A tryptophan lies among tyrosines, phenylalanines and arginines on the strands of our target, a DUF6314 domain-containing protein from Paracoccaceae. The binder is a nanobody. All structures and binding outcomes here are computed, not measured.

Target sequence: MTAPQALSDFLGTWDIERRIDSDRPGQGGRFRGTATISARESGALYHEKGRLMLPDGTGFLAERRYHWSADGTGGIAVRFDDGRPFHRIGLGAPGARDDHLCAADMYRVAYGFSRWPLWQSRWQVTGPAKDYLMVSDYRRSAASDLS

Starting nanobody, our first lead: QVQLVESGGGLVQAGGSLRLSCAASGRTSSIGAYGWFRQAPGKEREIVGAIHLIGRDKYYADSVRGRVTISRDYAQNTVYLQMNSLKPEDTAVYYCAAAREDFFYGPLFEEAYDYWGQGTQVTVSS

Here is the predicted structure of the unmutated complex.
């Protein structure tokens, strides 16, 4: 069992179980879905889709995309779909951390790779109107097998 | 400051379609997400769907899943809500709202929205 060493270690389809915890009313939830990380000419596309359920039972179809690329320093640069930088994932260790400031909101991430290929992201999000912890557990999908 | 103006509402028969428009003006370069909300008589306002402009994330509430599409015209600073297969329970005032930059599930929270339109009435007759 080893931490991921390169972007190519992430390629494939991942099942996601995610929980969102908050002391602020209405800012919690659970998500279940998949992420497909697919090779592209200059990196990979992270494409996530699934169902989000809020505490009041309201459900949503949710989808998001990021561009991942090797950053030349042993990590992954993660960019939004429009190419703006988001954060970096340092590789070669059991975990990685980074921050992203957007207006008055702070997005702090910690990745955990100590149980690879099970891995986790933890996002602490704080700002004037939001305060929550988003924990996503990833595992390889059965559909990503050998063929 | 941002001004939002909805249009395209009206009376339609069940099973019909409508396309709502939300024209944004003012300091629109600061907007990072749009949401569509609706409020039926005697009920609380509820989200219909939302779109991030930077990440192009999209969210659709289960009550309208498969029947609505949110799209954007960047050149005209306009967001659309295409509604198909309309039902009498879709009768409501529909509001466009805008938030400064937001990620993940922030646009699903009503309190995240800084700017609101005046609303446009949609009435679906049985």

Numbering runs sequentially along each chain, with no antibody scheme. Mutations are always in the binder.

## Step 1: Y105L and L108T

In CDR3, Y105 hydrogen-bonds to target R18 and touches I20, L52 and M134, while binder L108 rests on target F60. Would these mutations be a step backward?

Prediction: Yes, binding worsens. No reliable pose emerges, so the new contacts are unknown. Losing a ring and part of a hydrophobic contact may both matter.

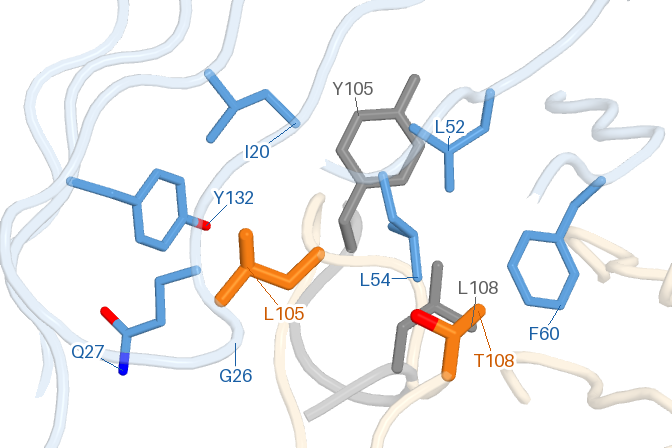
Y105L and L108T near target I20, L52 and F60, with old side chains gray, new ones orange and target residues blue. Throughout, dashed lines are the polar contacts of just the one model drawn; the text goes by what most predictions agree on, which may be fewer bonds.

## Step 2: Y59H and Y105T

Y59 in CDR2 lies against target A62, and binder Y105 reaches target R18 and its hydrophobic neighbors. Should these smaller, polar replacements go into affinity maturation?

Prediction: No, they seem to undermine binding severely. The complex is too uncertain to read, and the loss cannot be assigned to either tyrosine.

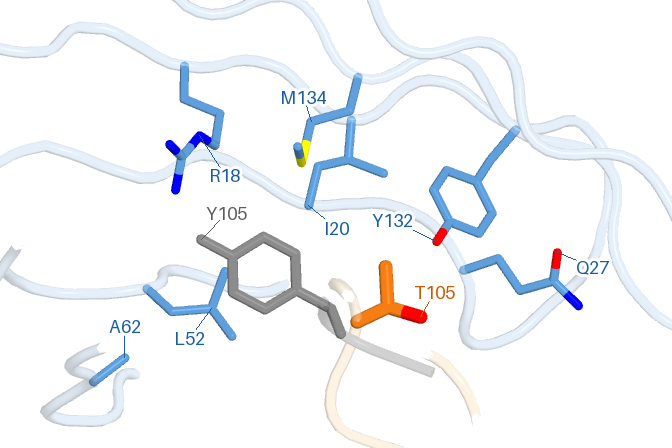
Y105T near target R18, I20, L52 and M134.

## Step 3: F104L

F104 in CDR3 nestles among target R64, Y107, V125, M134 and the tryptophan, W123. Does leucine undermine what the current lead does well?

Prediction: Yes, binding suffers. There is no dependable pose, but leucine is also hydrophobic, which suggests that this pocket needs the ring's size or flat shape.

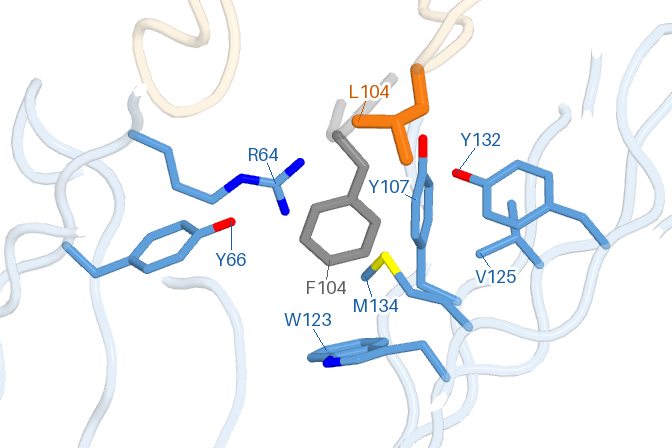
F104L among target R64, Y107, W123 and M134.

## Step 4: Y59W and L108W

Binder Y59 and L108 touch target A62 and F60, respectively. Would two tryptophans disrupt binding?

Prediction: Yes, binding is badly disrupted. The nanobody cannot be placed with confidence. One or both of the larger rings may be too bulky.

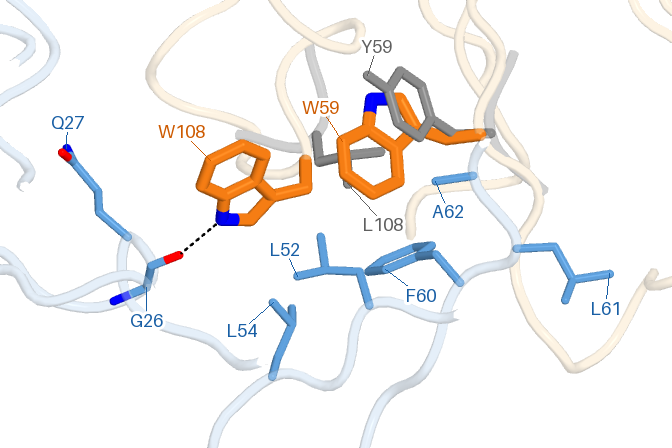
Y59W and L108W near target L52, F60 and A62.

## Step 5: Y59N

Binder Y59 covers target A62, and its two neighbors form backbone hydrogen bonds with that target strand. Would asparagine alone be a setback?

Prediction: Yes, binding worsens greatly. No trustworthy pose results. The tyrosine may support the strand pairing in a way that a small amide cannot.

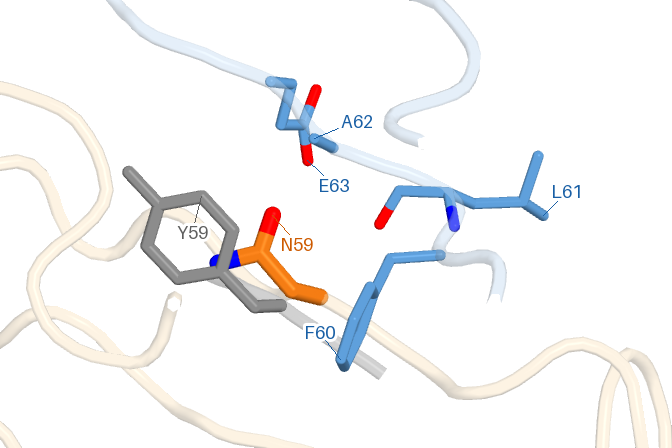
Y59N beside target F60, L61, A62 and E63.

## Step 6: H52R and K58L

In CDR2, H52 has no steady target contact, while K58 pairs its backbone with target E63. Do these mutations belong in affinity maturation?

Prediction: Yes, they seem to boost binding, and both join the current lead. R52 also lacks a steady partner. L58 keeps the backbone bond and now leans against E63. That added packing may explain the gain, though neither mutation is tested alone.

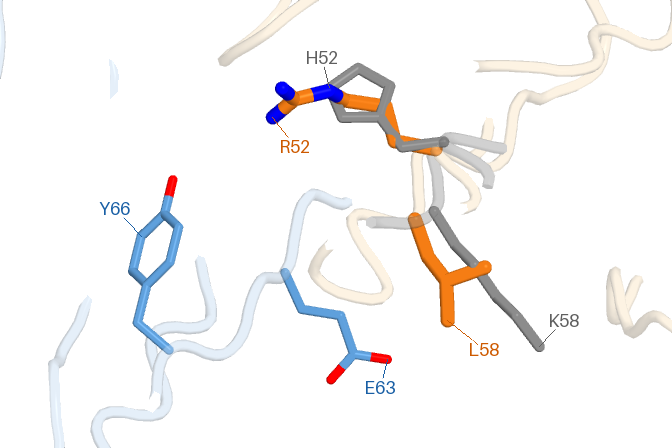
K58L and H52R with target E63 and Y66.

## Step 7: R52L, Y59L and F104Y

Binder R52 has no regular partner, Y59 touches target A62, and F104 fills the target's W123 pocket. Does this trio erode the current lead's strengths?

Prediction: Yes, binding weakens. All three positions keep their contact patterns, and binder D57 even gains a salt bridge to target R64, so the contacts do not explain the loss. Burying a hydroxyl at 104 or losing the ring at 59 could be costly.

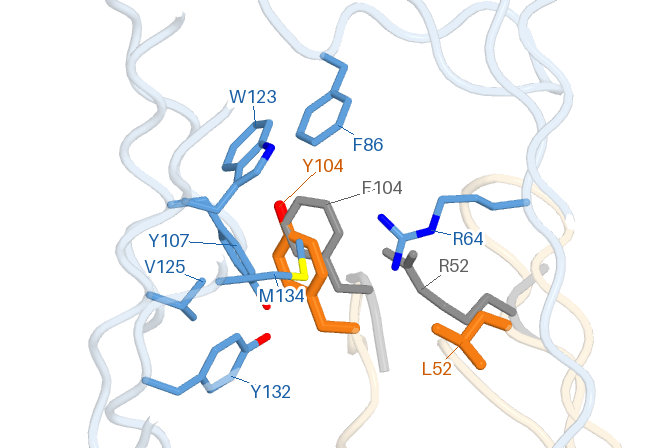
F104Y and R52L with target R64, Y107 and W123.

## Step 8: L58K and L108F

Binder L58 bonds to and rests against target E63, while L108 meets target F60. Would restoring the lysine and adding a ring disrupt binding?

Prediction: Yes, binding is disrupted. F108 reaches target L52 and L54 as well as F60, but K58 only grazes the target strand and loses its backbone bond. Looser strand pairing may outweigh the extra hydrophobic contact.

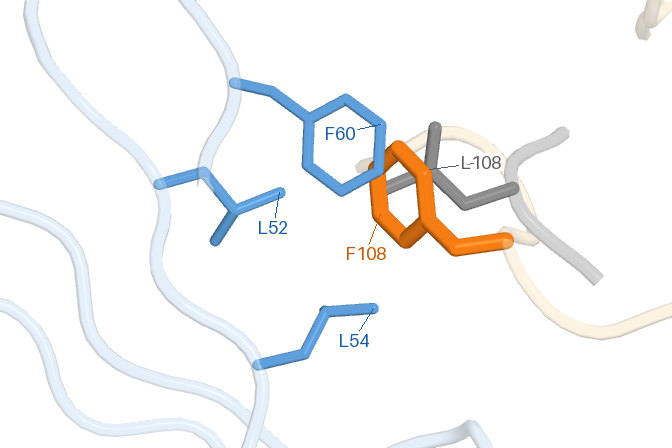
L108F with target L52, L54 and F60.

## Step 9: L58G, D102S and F104P

Binder L58 lies along target E63, D102 just brushes target K130, and F104 occupies the W123 pocket. Would shrinking all three be a step backward?

Prediction: Yes, binding worsens. G58 keeps only the backbone bond, and S102 has no lasting contact. P104 trades the pocket for a backbone hydrogen bond to target Y132, while binder F103 leaves target F80 and H100. The vacated pocket is one likely cause.

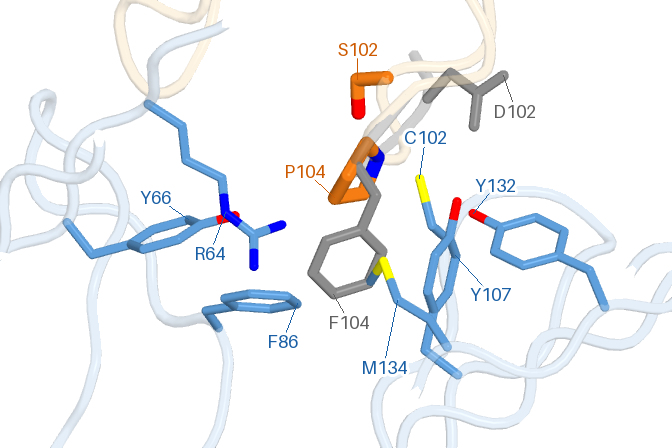
F104P and D102S near target R64, C102, Y107 and Y132.

## Step 10: F103Y and F104N

Binder F103 sits against target F80, H100, C102 and Y107, next to F104 in its pocket. Should this more polar pair go into affinity maturation?

Prediction: No, it seems to undermine binding. Y103 now touches target A129 and N104 target Y132, with the former contacts gone. These largely hydrophobic sites probably offer too little to repay stripping water from polar groups.

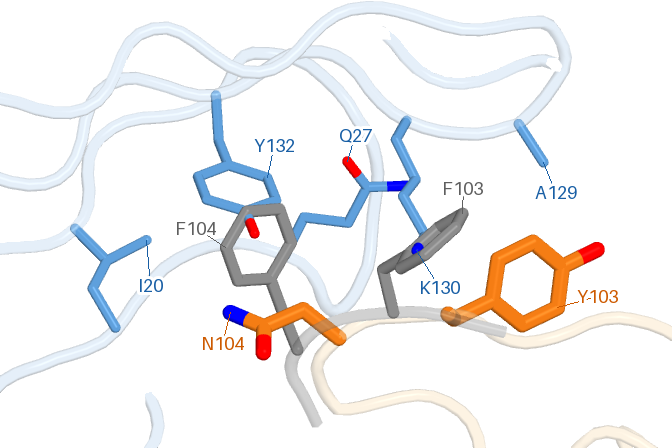
F103Y and F104N near target A129, K130 and Y132, with the old binder laid onto the new pose.

## Step 11: F103L

Binder F103, against target F80, H100, C102 and Y107, now changes alone. Does leucine undermine what the current lead does well?

Prediction: No, it builds on it, and F103L is carried forward. L103 keeps target F80, C102 and Y107 and exchanges H100 for F86. A branched aliphatic side chain may fit between these rings better than another ring does.

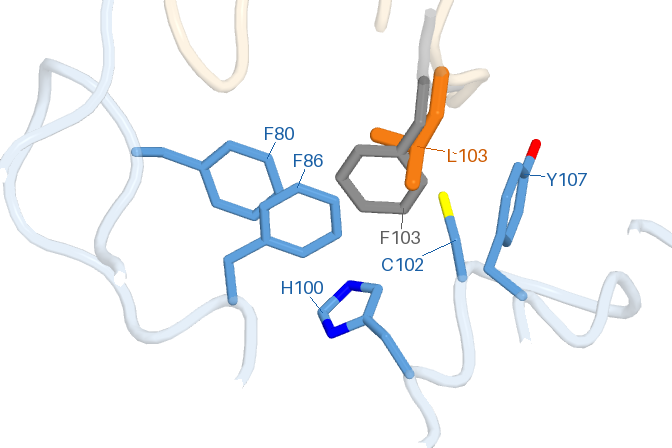
F103L among target F80, F86, H100, C102 and Y107.

## Step 12: A99G and Y105F

In CDR3, A99 makes no consistent target contact, while Y105 bonds to target R18 and touches I20, L52 and M134. Would removing a methyl and a hydroxyl disrupt binding?

Prediction: Yes, binding declines. F105 keeps target I20 but exchanges R18, L52 and M134 for G26, Q27 and Y132. The hydroxyl plausibly holds the ring in place, although G99 may also loosen the loop.

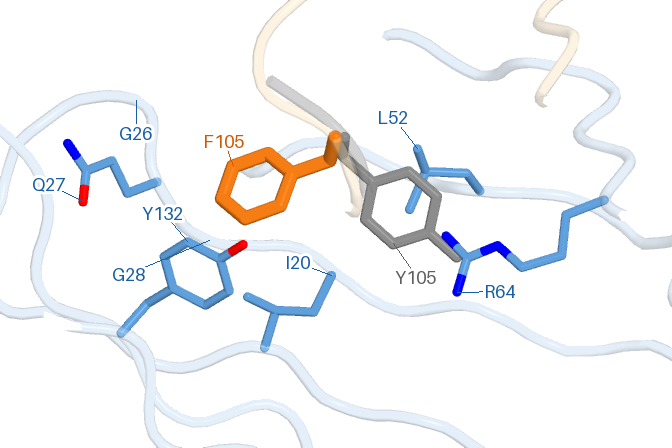
Y105F near target I20, G26, Q27 and Y132.

## Step 13: I54V, E101R and D102S

I54 in CDR2 touches target F80 and R84, and E101 in CDR3 touches target C102. In the current lead, binder D102 hydrogen-bonds to target Y107 and forms a salt bridge with K130, but lies near the target's negative D105. Would these mutations be a step backward?

Prediction: No, a step forward, and all three are kept. V54 retains both contacts, R101 sits near the like-charged target R84, and S102 only skims the target. The contacts do not readily explain the gain, though relief of repulsion from D105 may contribute.

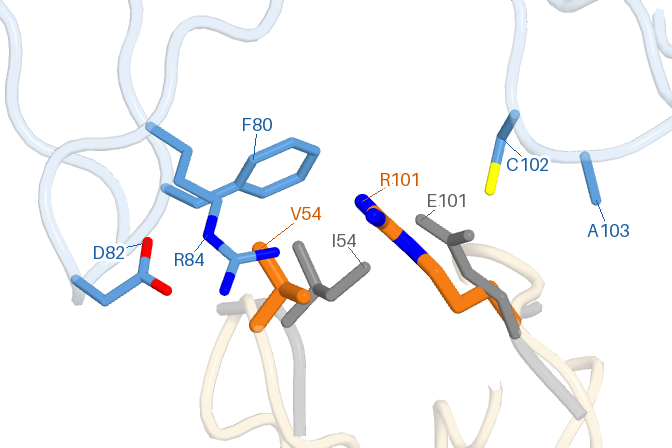
I54V and E101R near target F80, D82, R84 and C102.

## Step 14: R100E, Y105F and G106T

In CDR3, R100 and G106 lack steady target contacts. Y105 now hydrogen-bonds to target R18 and R64 while touching I20, L52 and M134. Should this set go into affinity maturation?

Prediction: No, it seems to weaken binding sharply. F105 touches only target Q27, binder V54 loses target R84, and binder F104 loses target R64. The missing hydroxyl or a reshaped loop could be responsible.

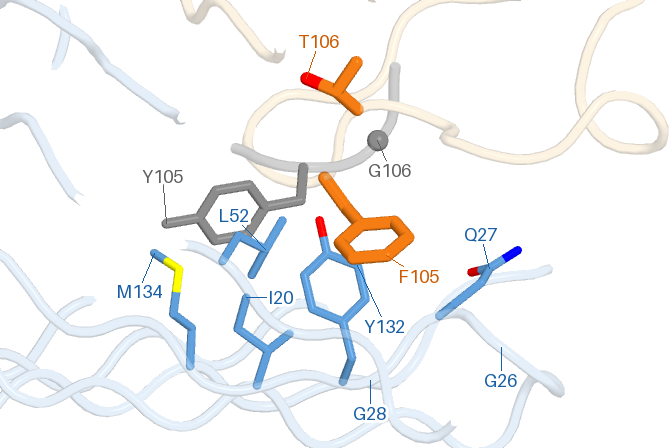
Y105F and G106T near target I20, Q27, L52 and M134.

## Step 15: G106T

Binder G106 has no steady target partner but directly follows the engaged residues 103 to 105. Does threonine alone undermine the current lead?

Prediction: Yes, severely, and no reliable pose remains. Glycine probably permits a backbone turn or tight fit that threonine cannot match. This mutation could be enough to explain the loss in step 14.

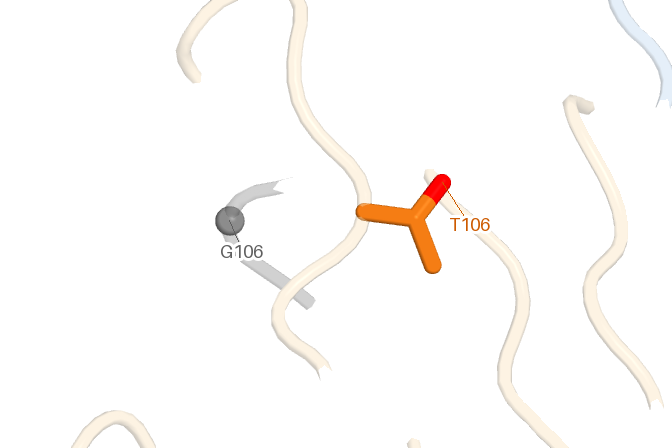
G106T, with the variant laid onto the earlier design's pose and no target residue close enough to draw.

## What this target wants

The best design carries H52R, I54V, K58L, E101R, D102S and F103L, from steps 6, 11 and 13. It is predicted to bind far better than the start, with a confidently modelled interface.

Final nanobody: QVQLVESGGGLVQAGGSLRLSCAASGRTSSIGAYGWFRQAPGKEREIVGAIRLVGRDLYYADSVRGRVTISRDYAQNTVYLQMNSLKPEDTAVYYCAAARRSLFYGPLFEEAYDYWGQGTQVTVSS

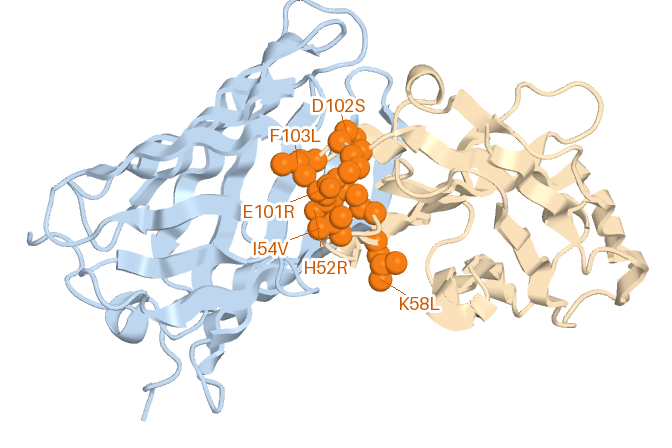
The final complex, with the target pale blue, the binder pale orange and side chains that differ from the start as orange spheres.

The predictions favor two anchors. One is backbone pairing of binder L58, Y60 and D62 with target E63, L61 and G59, with tyrosine retained at binder position 59. Salt bridges flank it, from binder D62 to target R51 and from binder R56 to target D81.

The other is CDR3. Here the predictions favor leucine at 103 among the target's rings, phenylalanine at 104 against target W123, tyrosine at 105 reaching target R18 and R64, and glycine at 106.

They argue against asparagine at 59, leucine at 104 and threonine at 106, each unfavorable alone. Every other replacement at binder positions 59, 104, 105 or 108 also fares worse, but only in combinations, so the case for keeping Y105 and L108 is less direct.